# Mutating a nanobody against a Heimdallarchaeum Gar1/Naf1 family protein

Target, a Gar1/Naf1 family protein from Heimdallarchaeum: MSAPPIKKLGRFLHISDLGNLIIKSPDKLPKIGSAVVTEKMVHIGVVNDIFGPVKAPYVSVKLKEGAQEYLSPETILYSLQPKKKRKQKKKRFK

Starting nanobody, numbered sequentially along the chain: QVQLQESGGGLVQAGGSLRLSCAGSGRTDSLAMTAWFRQAPGKEREFVSSILTDGGSKVYRDSVKGRFTIARDNAANAVYLQMNSLKPEDTAVYYCAALDVDDIRTYWGQGTQVTVSS

Backbone model:
Amino acid sequence: MSAPPIKKLGRFLHISDLGNLIIKSPDKLPKIGSAVVTEKMVHIGVVNDIFGPVKAPYVSVKLKEGAQEYLSPETILYSLQPKKKRKQKKKRFK
Amino acid sequence: QVQLQESGGGLVQAGGSLRLSCAGSGRTDSLAMTAWFRQAPGKEREFVSSILTDGGSKVYRDSVKGRFTIARDNAANAVYLQMNSLKPEDTAVYYCAALDVDDIRTYWGQGTQVTVSS
């Protein structure tokens, strides 16, 4: 049995001056680089930073162009955890 | 490849109930979310409800809250939409959609017609 390929992040707190989506202390922390989608299956950006207090971190999401049109205070966000990782090109002699 | 097949649509009088089913087949192990959308003639497709594969997070459009219930049966690899207290405004083709996390791709069924007569 494999873990679910998606983690709930919840609702966002605000959009920063740089246009990044800020989520306070999600239930489960995402991996930096993870794609972020809404409850309506809209891909809105990628996790670009996790910062703040160790016990109550913030997650920053770099938004795709136009993504704000799909966001409202009621939007629920999720990070994708691909089971099938993109195969890393192996550099056997490095 | 993922195939989704909807069933359970039909004609019902206002106030009636229908249960839609969405059966998934093929490579379904990377699907993380299943949703129902609907489209009435001449209108844009609109979100109805979604559920995560683990059943833990369910979302409904406001106009169907309290009337529609989404549920997942993992043994059957199926998602259901129980639609109660149906209104003529619920008339539409209902589509099942599933999100594949490996390529961030949405797969769609062919749709099932729901018609609610006054």
């Amino acid at each position: 049995m494999s873990a679910p390929p998606i983690k709930k992040l919840g609702r966002f707190l605000h959009i920063s001056d740089l246009g990044n989506l800020i989520i306070k202390s999600p239930d489960k922390l995402p991996k930096i680089g993870s794609a972020v989608v809404t409850e309506k299956m809209v891909h809105i950006g990628v996790v670009n930073d996790i910062f703040g207090p160790v016990k109550a971190p913030y997650v920053s999401v770099k938004l795709k162009e136009g993504a704000q049109e799909y966001l409202s205070p009621e939007t629920i966000l999720y990070s994708l955890q691909p089971k099938k990782k993109r195969k890393q090109k192996k550099k056997r002699f490095k | 490849q993922v195939q989704l097949q909807e069933s359970g649509g039909g004609l019902v009088q206002a106030g009636g109930s229908l249960r839609l089913s969405c059966a998934g087949s093929g490579r379904t192990d990377s699907l993380a979310m299943t949703a129902w959308f609907r489209q009435a003639p001449g209108k844009e497709r609109e979100f109805v409800s979604s559920i995560l594969t683990d059943g833990g997070s369910k979302v409904y459009r406001d106009s169907v809250k309290g009337r529609f219930t989404i549920a997942r049966d993992n043994a059957a690899n199926a998602v259901y939409l129980q639609m109660n207290s149906l209104k003529p405004e619920d008339t539409a083709v209902y589509y099942c959609a599933a999100l594949d996390v490996d390529d961030i791709r949405t797969y769609w069924g062919q749709g099932t017609q729901v018609t609610v007569s006054s």

All structures and outcomes here were computed, and none was tested by experiment.

## T34N/T106V

Mutating the binder with T34N in CDR1 and T106V in CDR3 increased predicted affinity. Thr106 had only grazed the target's Met41, whereas Val106 packed against it, plausibly because a methyl suits that nonpolar side chain better than a hydroxyl does. Position 34 stayed in marginal contact with Met41. Neither mutation was tested alone, and both entered the working design.

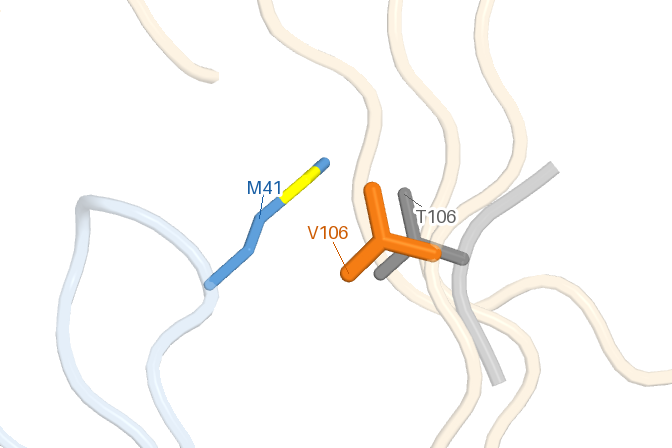
T106V is shown with the old side chain gray, the new one orange and the target's Met41 blue. The close-ups each come from a single predicted structure, whose polar contacts are dashed; the text counts only contacts that most of the models share.

## L52V/S57A

The CDR2 pair L52V/S57A left predicted affinity essentially unchanged and was not kept. Val52 preserved leucine's packing against target Ile6 and Tyr78. Ala57 lost serine's hydrogen bond to Tyr78 and most of its contact, suggesting that this bond was dispensable.

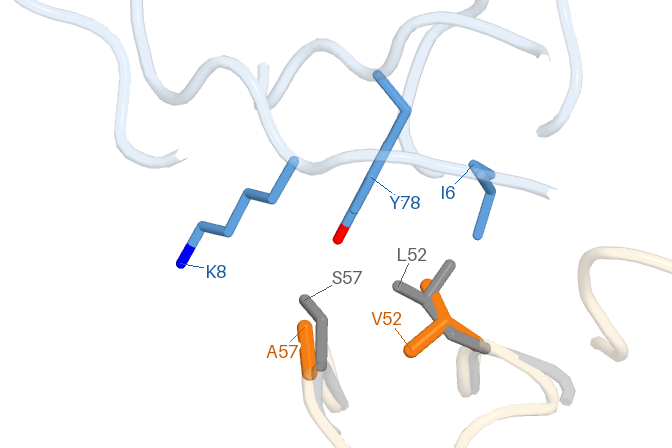
L52V/S57A is shown with target Ile6, Lys8 and Tyr78.

## A32F/A97F

With A32F in CDR1 and A97F in CDR3, the design underperformed badly in silico. Ala32 had rested against target Pro5 and Ile6, and Ala97 against Met41. The mutant could not be placed reliably on the target, perhaps because one or both rings lacked room.

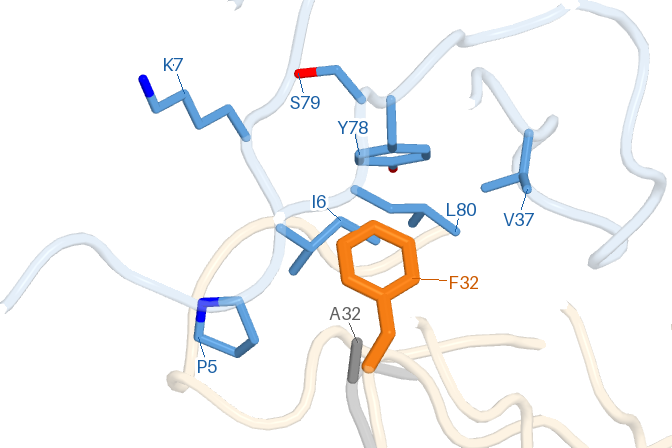
A32F is overlaid on the earlier design's pose, near target Pro5, Ile6, Tyr78 and Leu80.

## A32V/D102E

A design carrying A32V in CDR1 and D102E in CDR3 outperformed the working design in silico and replaced it. Val32 retained the contacts with target Pro5 and Ile6. Glu102 kept aspartate's hydrogen bond to the target's Lys83 backbone and added packing against Pro82 and Lys84, while the binder's Val101 also reached Pro82. Glutamate's extra methylene may have improved the fit, although valine could share the credit.

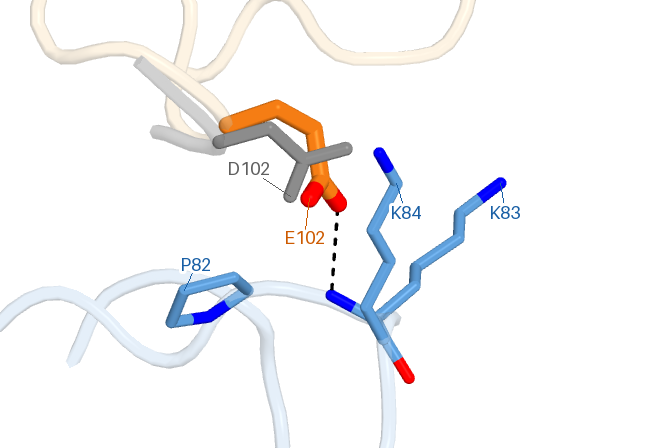
D102E is shown beside target Pro82, Lys83 and Lys84.

## A35S/S50R

Predicted affinity decreased with A35S in CDR1 and S50R in CDR2. Ser35 still touched target Met41, and Arg50 traded a hydrogen bond to the target's Glu39 backbone for a Glu39 salt bridge and a Tyr78 hydrogen bond. CDR3 gained some packing, but binder Met33, Phe37 and Phe47 lost contact with Tyr78, Lys40 and Glu39, respectively. Accommodating arginine may have cost more than its bonds returned.

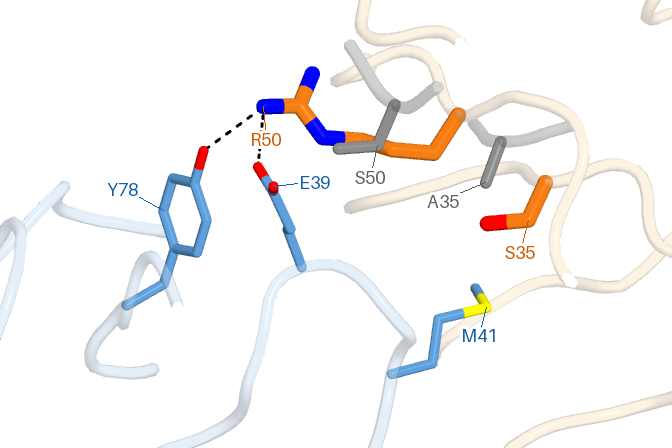
A35S/S50R is shown with target Glu39, Met41 and Tyr78.

## V59N/I104V

Combining V59N in CDR2 with I104V in CDR3 roughly matched the working design in silico. Asn59 stayed against target Glu39 and added a hydrogen bond to Tyr78, while Val104 preserved the packing against His43 and Leu80. The added bond brought no evident net gain, and neither mutation was retained.

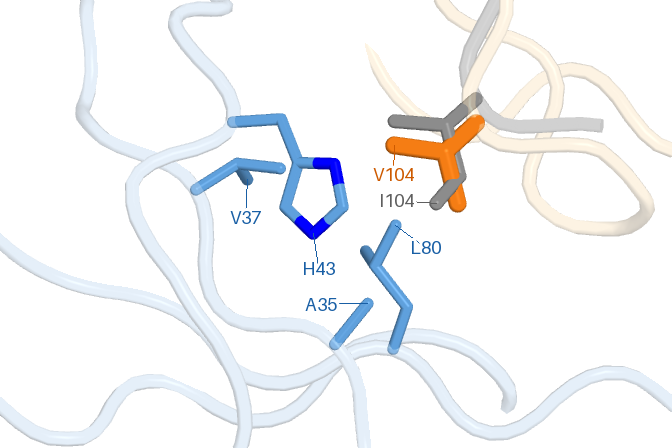
I104V is shown among target Ala35, Val37, His43 and Leu80.

## S57E/A97E

Introducing S57E in CDR2 and A97E in CDR3 sharply decreased predicted affinity. Glu57 exchanged the hydrogen bond to target Tyr78 for a salt bridge with Lys8. Glu97 contacted target Met41 as alanine had, but placing a charge against this nonpolar residue probably carried a heavy desolvation cost.

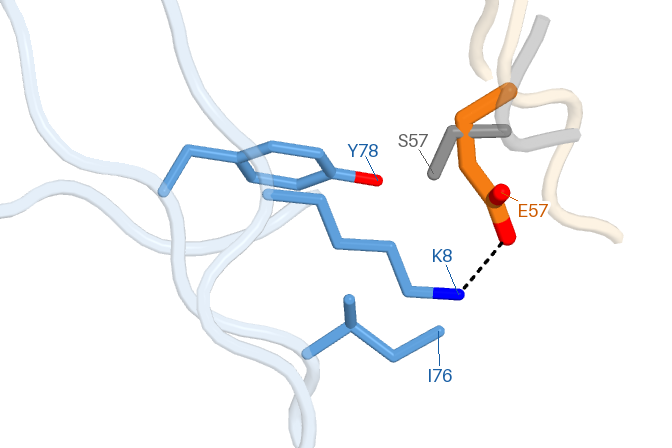
S57E is shown near target Lys8, Ile76 and Tyr78.

## S50E/E102G

The design with S50E in CDR2 and E102G in CDR3 greatly underperformed in silico. Glu50 packed against target Glu39 and Tyr78, hydrogen bonding to the tyrosine instead of the Glu39 backbone. Binder Ser57 separated from Tyr78, and Met33 from Glu39. Gly102 lost the hold on target Pro82, Lys83 and Lys84, so damage at either site could have contributed.

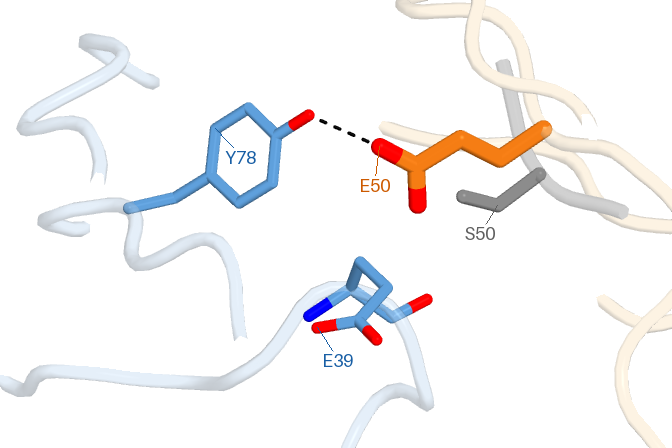
S50E is shown beside target Glu39 and Tyr78.

## L99F/E102G

Predicted affinity decreased steeply with the CDR3 mutations L99F/E102G. Phe99 kept leucine's contacts with target Val37 and Met41 and added Leu80, but Gly102 again made no lasting contact. Removing glutamate, and perhaps loosening the loop, was a likely cause, though the larger ring might also have fitted poorly.

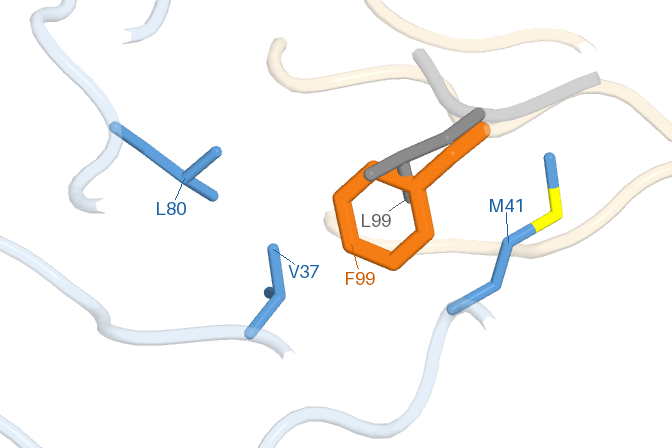
L99F is shown with target Val37, Met41 and Leu80.

## A97M/V106M

The CDR3 pair A97M/V106M underperformed by a wide margin in silico. Ala97 and Val106 had both packed against target Met41, and the mutant yielded no dependable model of the complex. The longer side chains may have overcrowded that site.

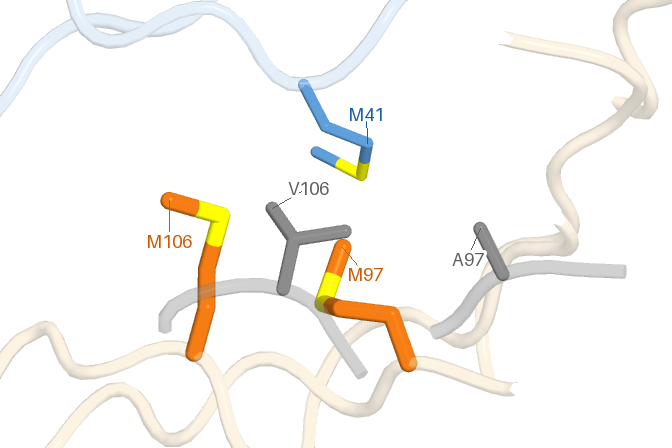
A97M/V106M is shown around target Met41.

## D29E/L52F

Pairing D29E in CDR1 with L52F in CDR2 produced a large decrease in predicted affinity. Position 29 made no consistent target contact before or after. Phe52 packed against target Ile6 and Tyr78 like leucine, but binder Ser57 lost its hydrogen bond and packing with Tyr78. Since L52V/S57A had tolerated a similar loss, the contacts did not explain the size of the decrease.

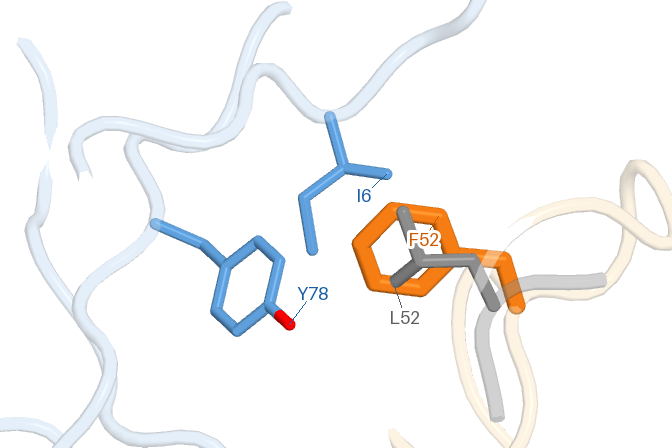
L52F is shown beside target Ile6 and Tyr78.

## L99V/E102D

With L99V/E102D in CDR3, predicted affinity decreased greatly. Val99 kept target Met41 but no longer reached Val37. Asp102 formed a salt bridge with target Lys84 in place of glutamate's packing and its bond to the Lys83 backbone. Both mutations preserved chemical character, suggesting that side-chain length mattered.

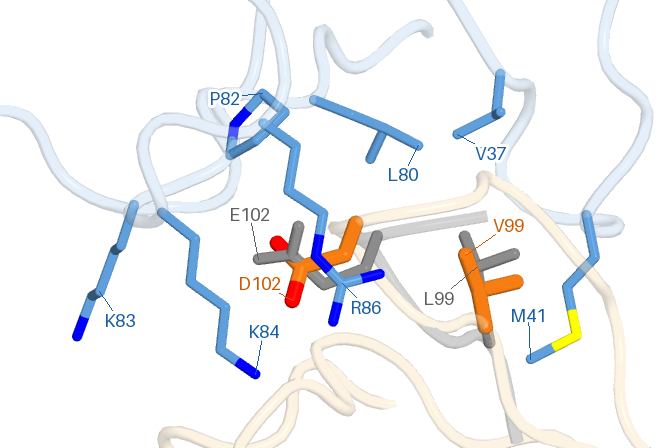
L99V/E102D is shown with target Val37, Met41, Pro82, Lys83 and Lys84.

## V32I/V106L

A design bearing V32I in CDR1 and V106L in CDR3 strongly underperformed in silico. Ile32 added target Leu80 to its Pro5 and Ile6 contacts. Leu106 remained against target Met41, but binder Ala97 lost touch with that residue, hinting that even modest extra bulk disturbed a close fit.

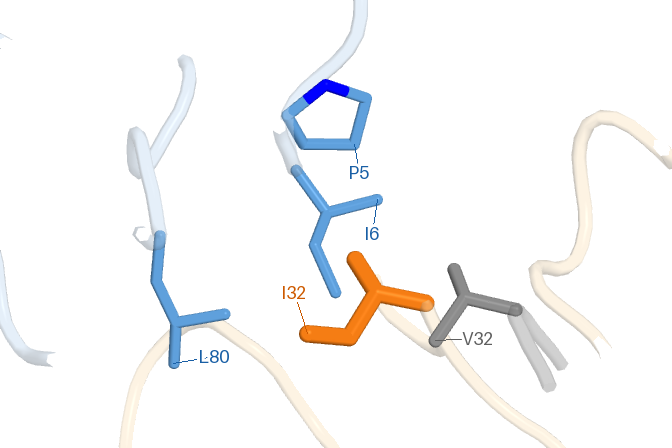
V32I is shown near target Pro5, Ile6 and Leu80.

## S57R/V101A

Together, S57R in CDR2 and V101A in CDR3 decreased predicted affinity. Arg57 left target Tyr78 for Ile76 and a Glu39 salt bridge, but lay near the positive charge of Lys8. Ala101 kept target Leu80 and lost Pro5 and Pro82, while binder Phe37, Phe47 and Leu52 also shed contacts. Repulsion and thinner packing were both plausible causes.

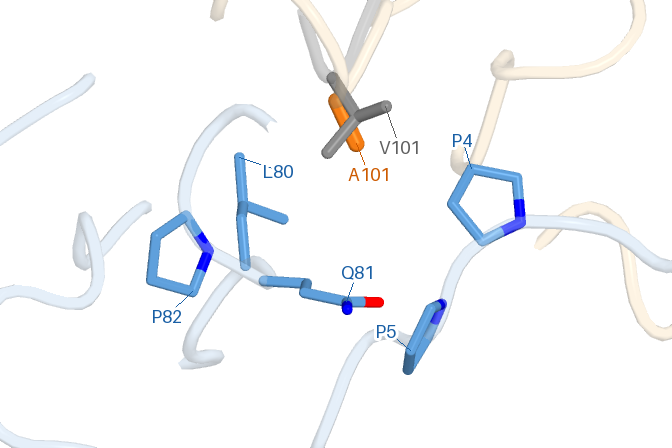
V101A is shown among target Pro5, Leu80 and Pro82.

## A35P/L52H

The combination of A35P in CDR1 and L52H in CDR2 underperformed severely in silico. Ala35 had contacted target Met41, and Leu52 had covered Ile6 and Tyr78, but the mutant's placement was uncertain. Proline may have distorted the backbone, or polar histidine may have suited that patch poorly.

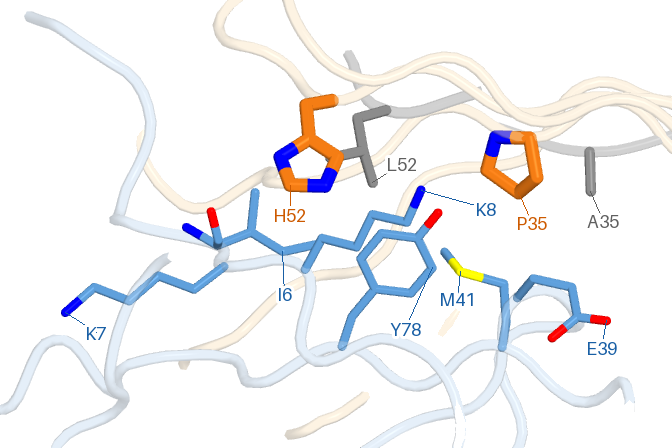
A35P/L52H is shown with target Ile6, Met41 and Tyr78.

## A35M/V59I

Predicted affinity decreased sharply after A35M in CDR1 and V59I in CDR2. The original residues had touched target Met41 and Glu39, respectively, and no reliable pose emerged for the mutant. Because position 59 had accepted asparagine, crowding by Met35 seemed the likelier explanation.

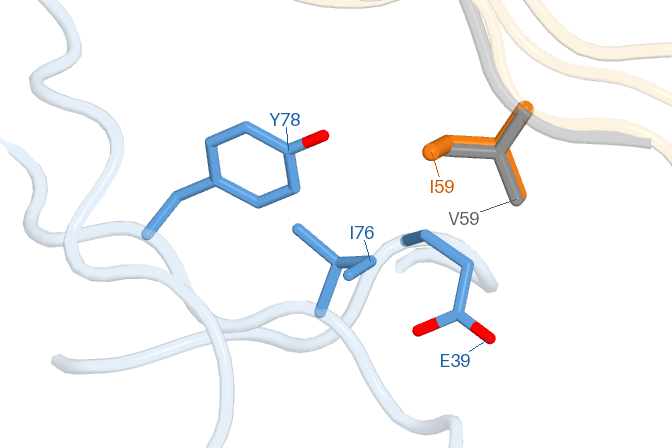
V59I is overlaid on the earlier design's pose, near target Glu39, Ile76 and Tyr78.

## V59M/E102Q

With V59M in CDR2 and E102Q in CDR3, the design underperformed in silico. Met59 kept target Glu39 and added Ile76. Gln102 retained target Pro82 but lost Lys84 and the bond to the Lys83 backbone. Glutamine is about as long as glutamate, so negative charge probably helped beside these lysines.

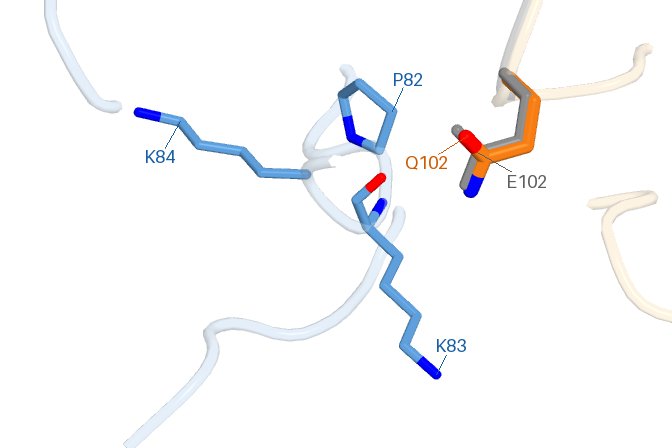
E102Q is shown beside target Pro82, Lys83 and Lys84.

## V32W/E102N

The mutations V32W in CDR1 and E102N in CDR3 decreased predicted affinity. Trp32 reached target Pro4 as well as Pro5 and Ile6, whereas Asn102 only brushed Pro82 and Lys83. Binder Met33 exchanged target Glu39 for Ile6, and binder Leu99 lost Val37. The ring's added contact apparently failed to offset these losses.

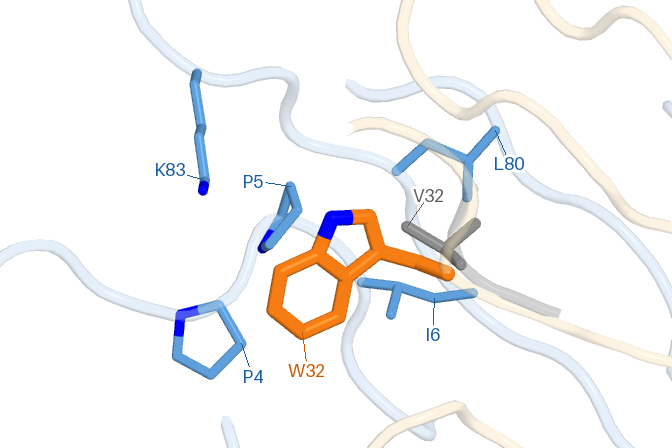
V32W is shown near target Pro4, Pro5 and Ile6.

## A32V/T34N/D102E/T106V

The best design overall carried A32V/T34N/D102E/T106V. It outperformed the starting nanobody in silico, and its interface was modelled with confidence.

Final sequence: QVQLQESGGGLVQAGGSLRLSCAGSGRTDSLVMNAWFRQAPGKEREFVSSILTDGGSKVYRDSVKGRFTIARDNAANAVYLQMNSLKPEDTAVYYCAALDVEDIRVYWGQGTQVTVSS

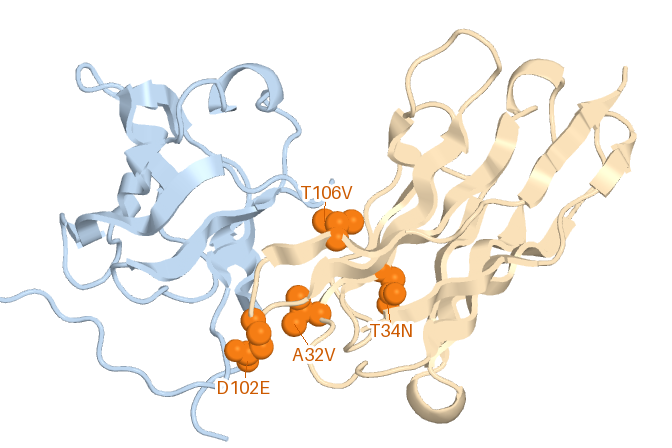
The final complex is shown with the target pale blue, the binder pale orange and the mutated side chains as orange spheres.

The predictions favored a snug nonpolar surround for the target's Met41, built from binder Met33, Ala35, Ala97, Leu99 and Val106. Medium-sized aliphatic residues covered other target surfaces: Val32 on Pro5 and Ile6, Leu52 on Ile6 and Tyr78, Val101 on Pro5, Leu80 and Pro82, and Ile104 on His43 and Leu80. Framework Phe37 and Phe47 lay against target Lys40, and the small Ser50 bonded to the Glu39 backbone. At binder position 102, glutamate appeared to supply both the length and the charge suited to the target's Pro82–Lys84 stretch.

Because mutations came in pairs, rules for single positions remain inferences. With that caution, the predictions favored keeping alanine at binder positions 35 and 97, and avoiding residues larger than valine at 32 and 106, rings at 52, charges at 50 and 57, and shorter side chains at 99, 101 and 102. They also favored preserving existing packing, as every design that gained a salt bridge underperformed in silico.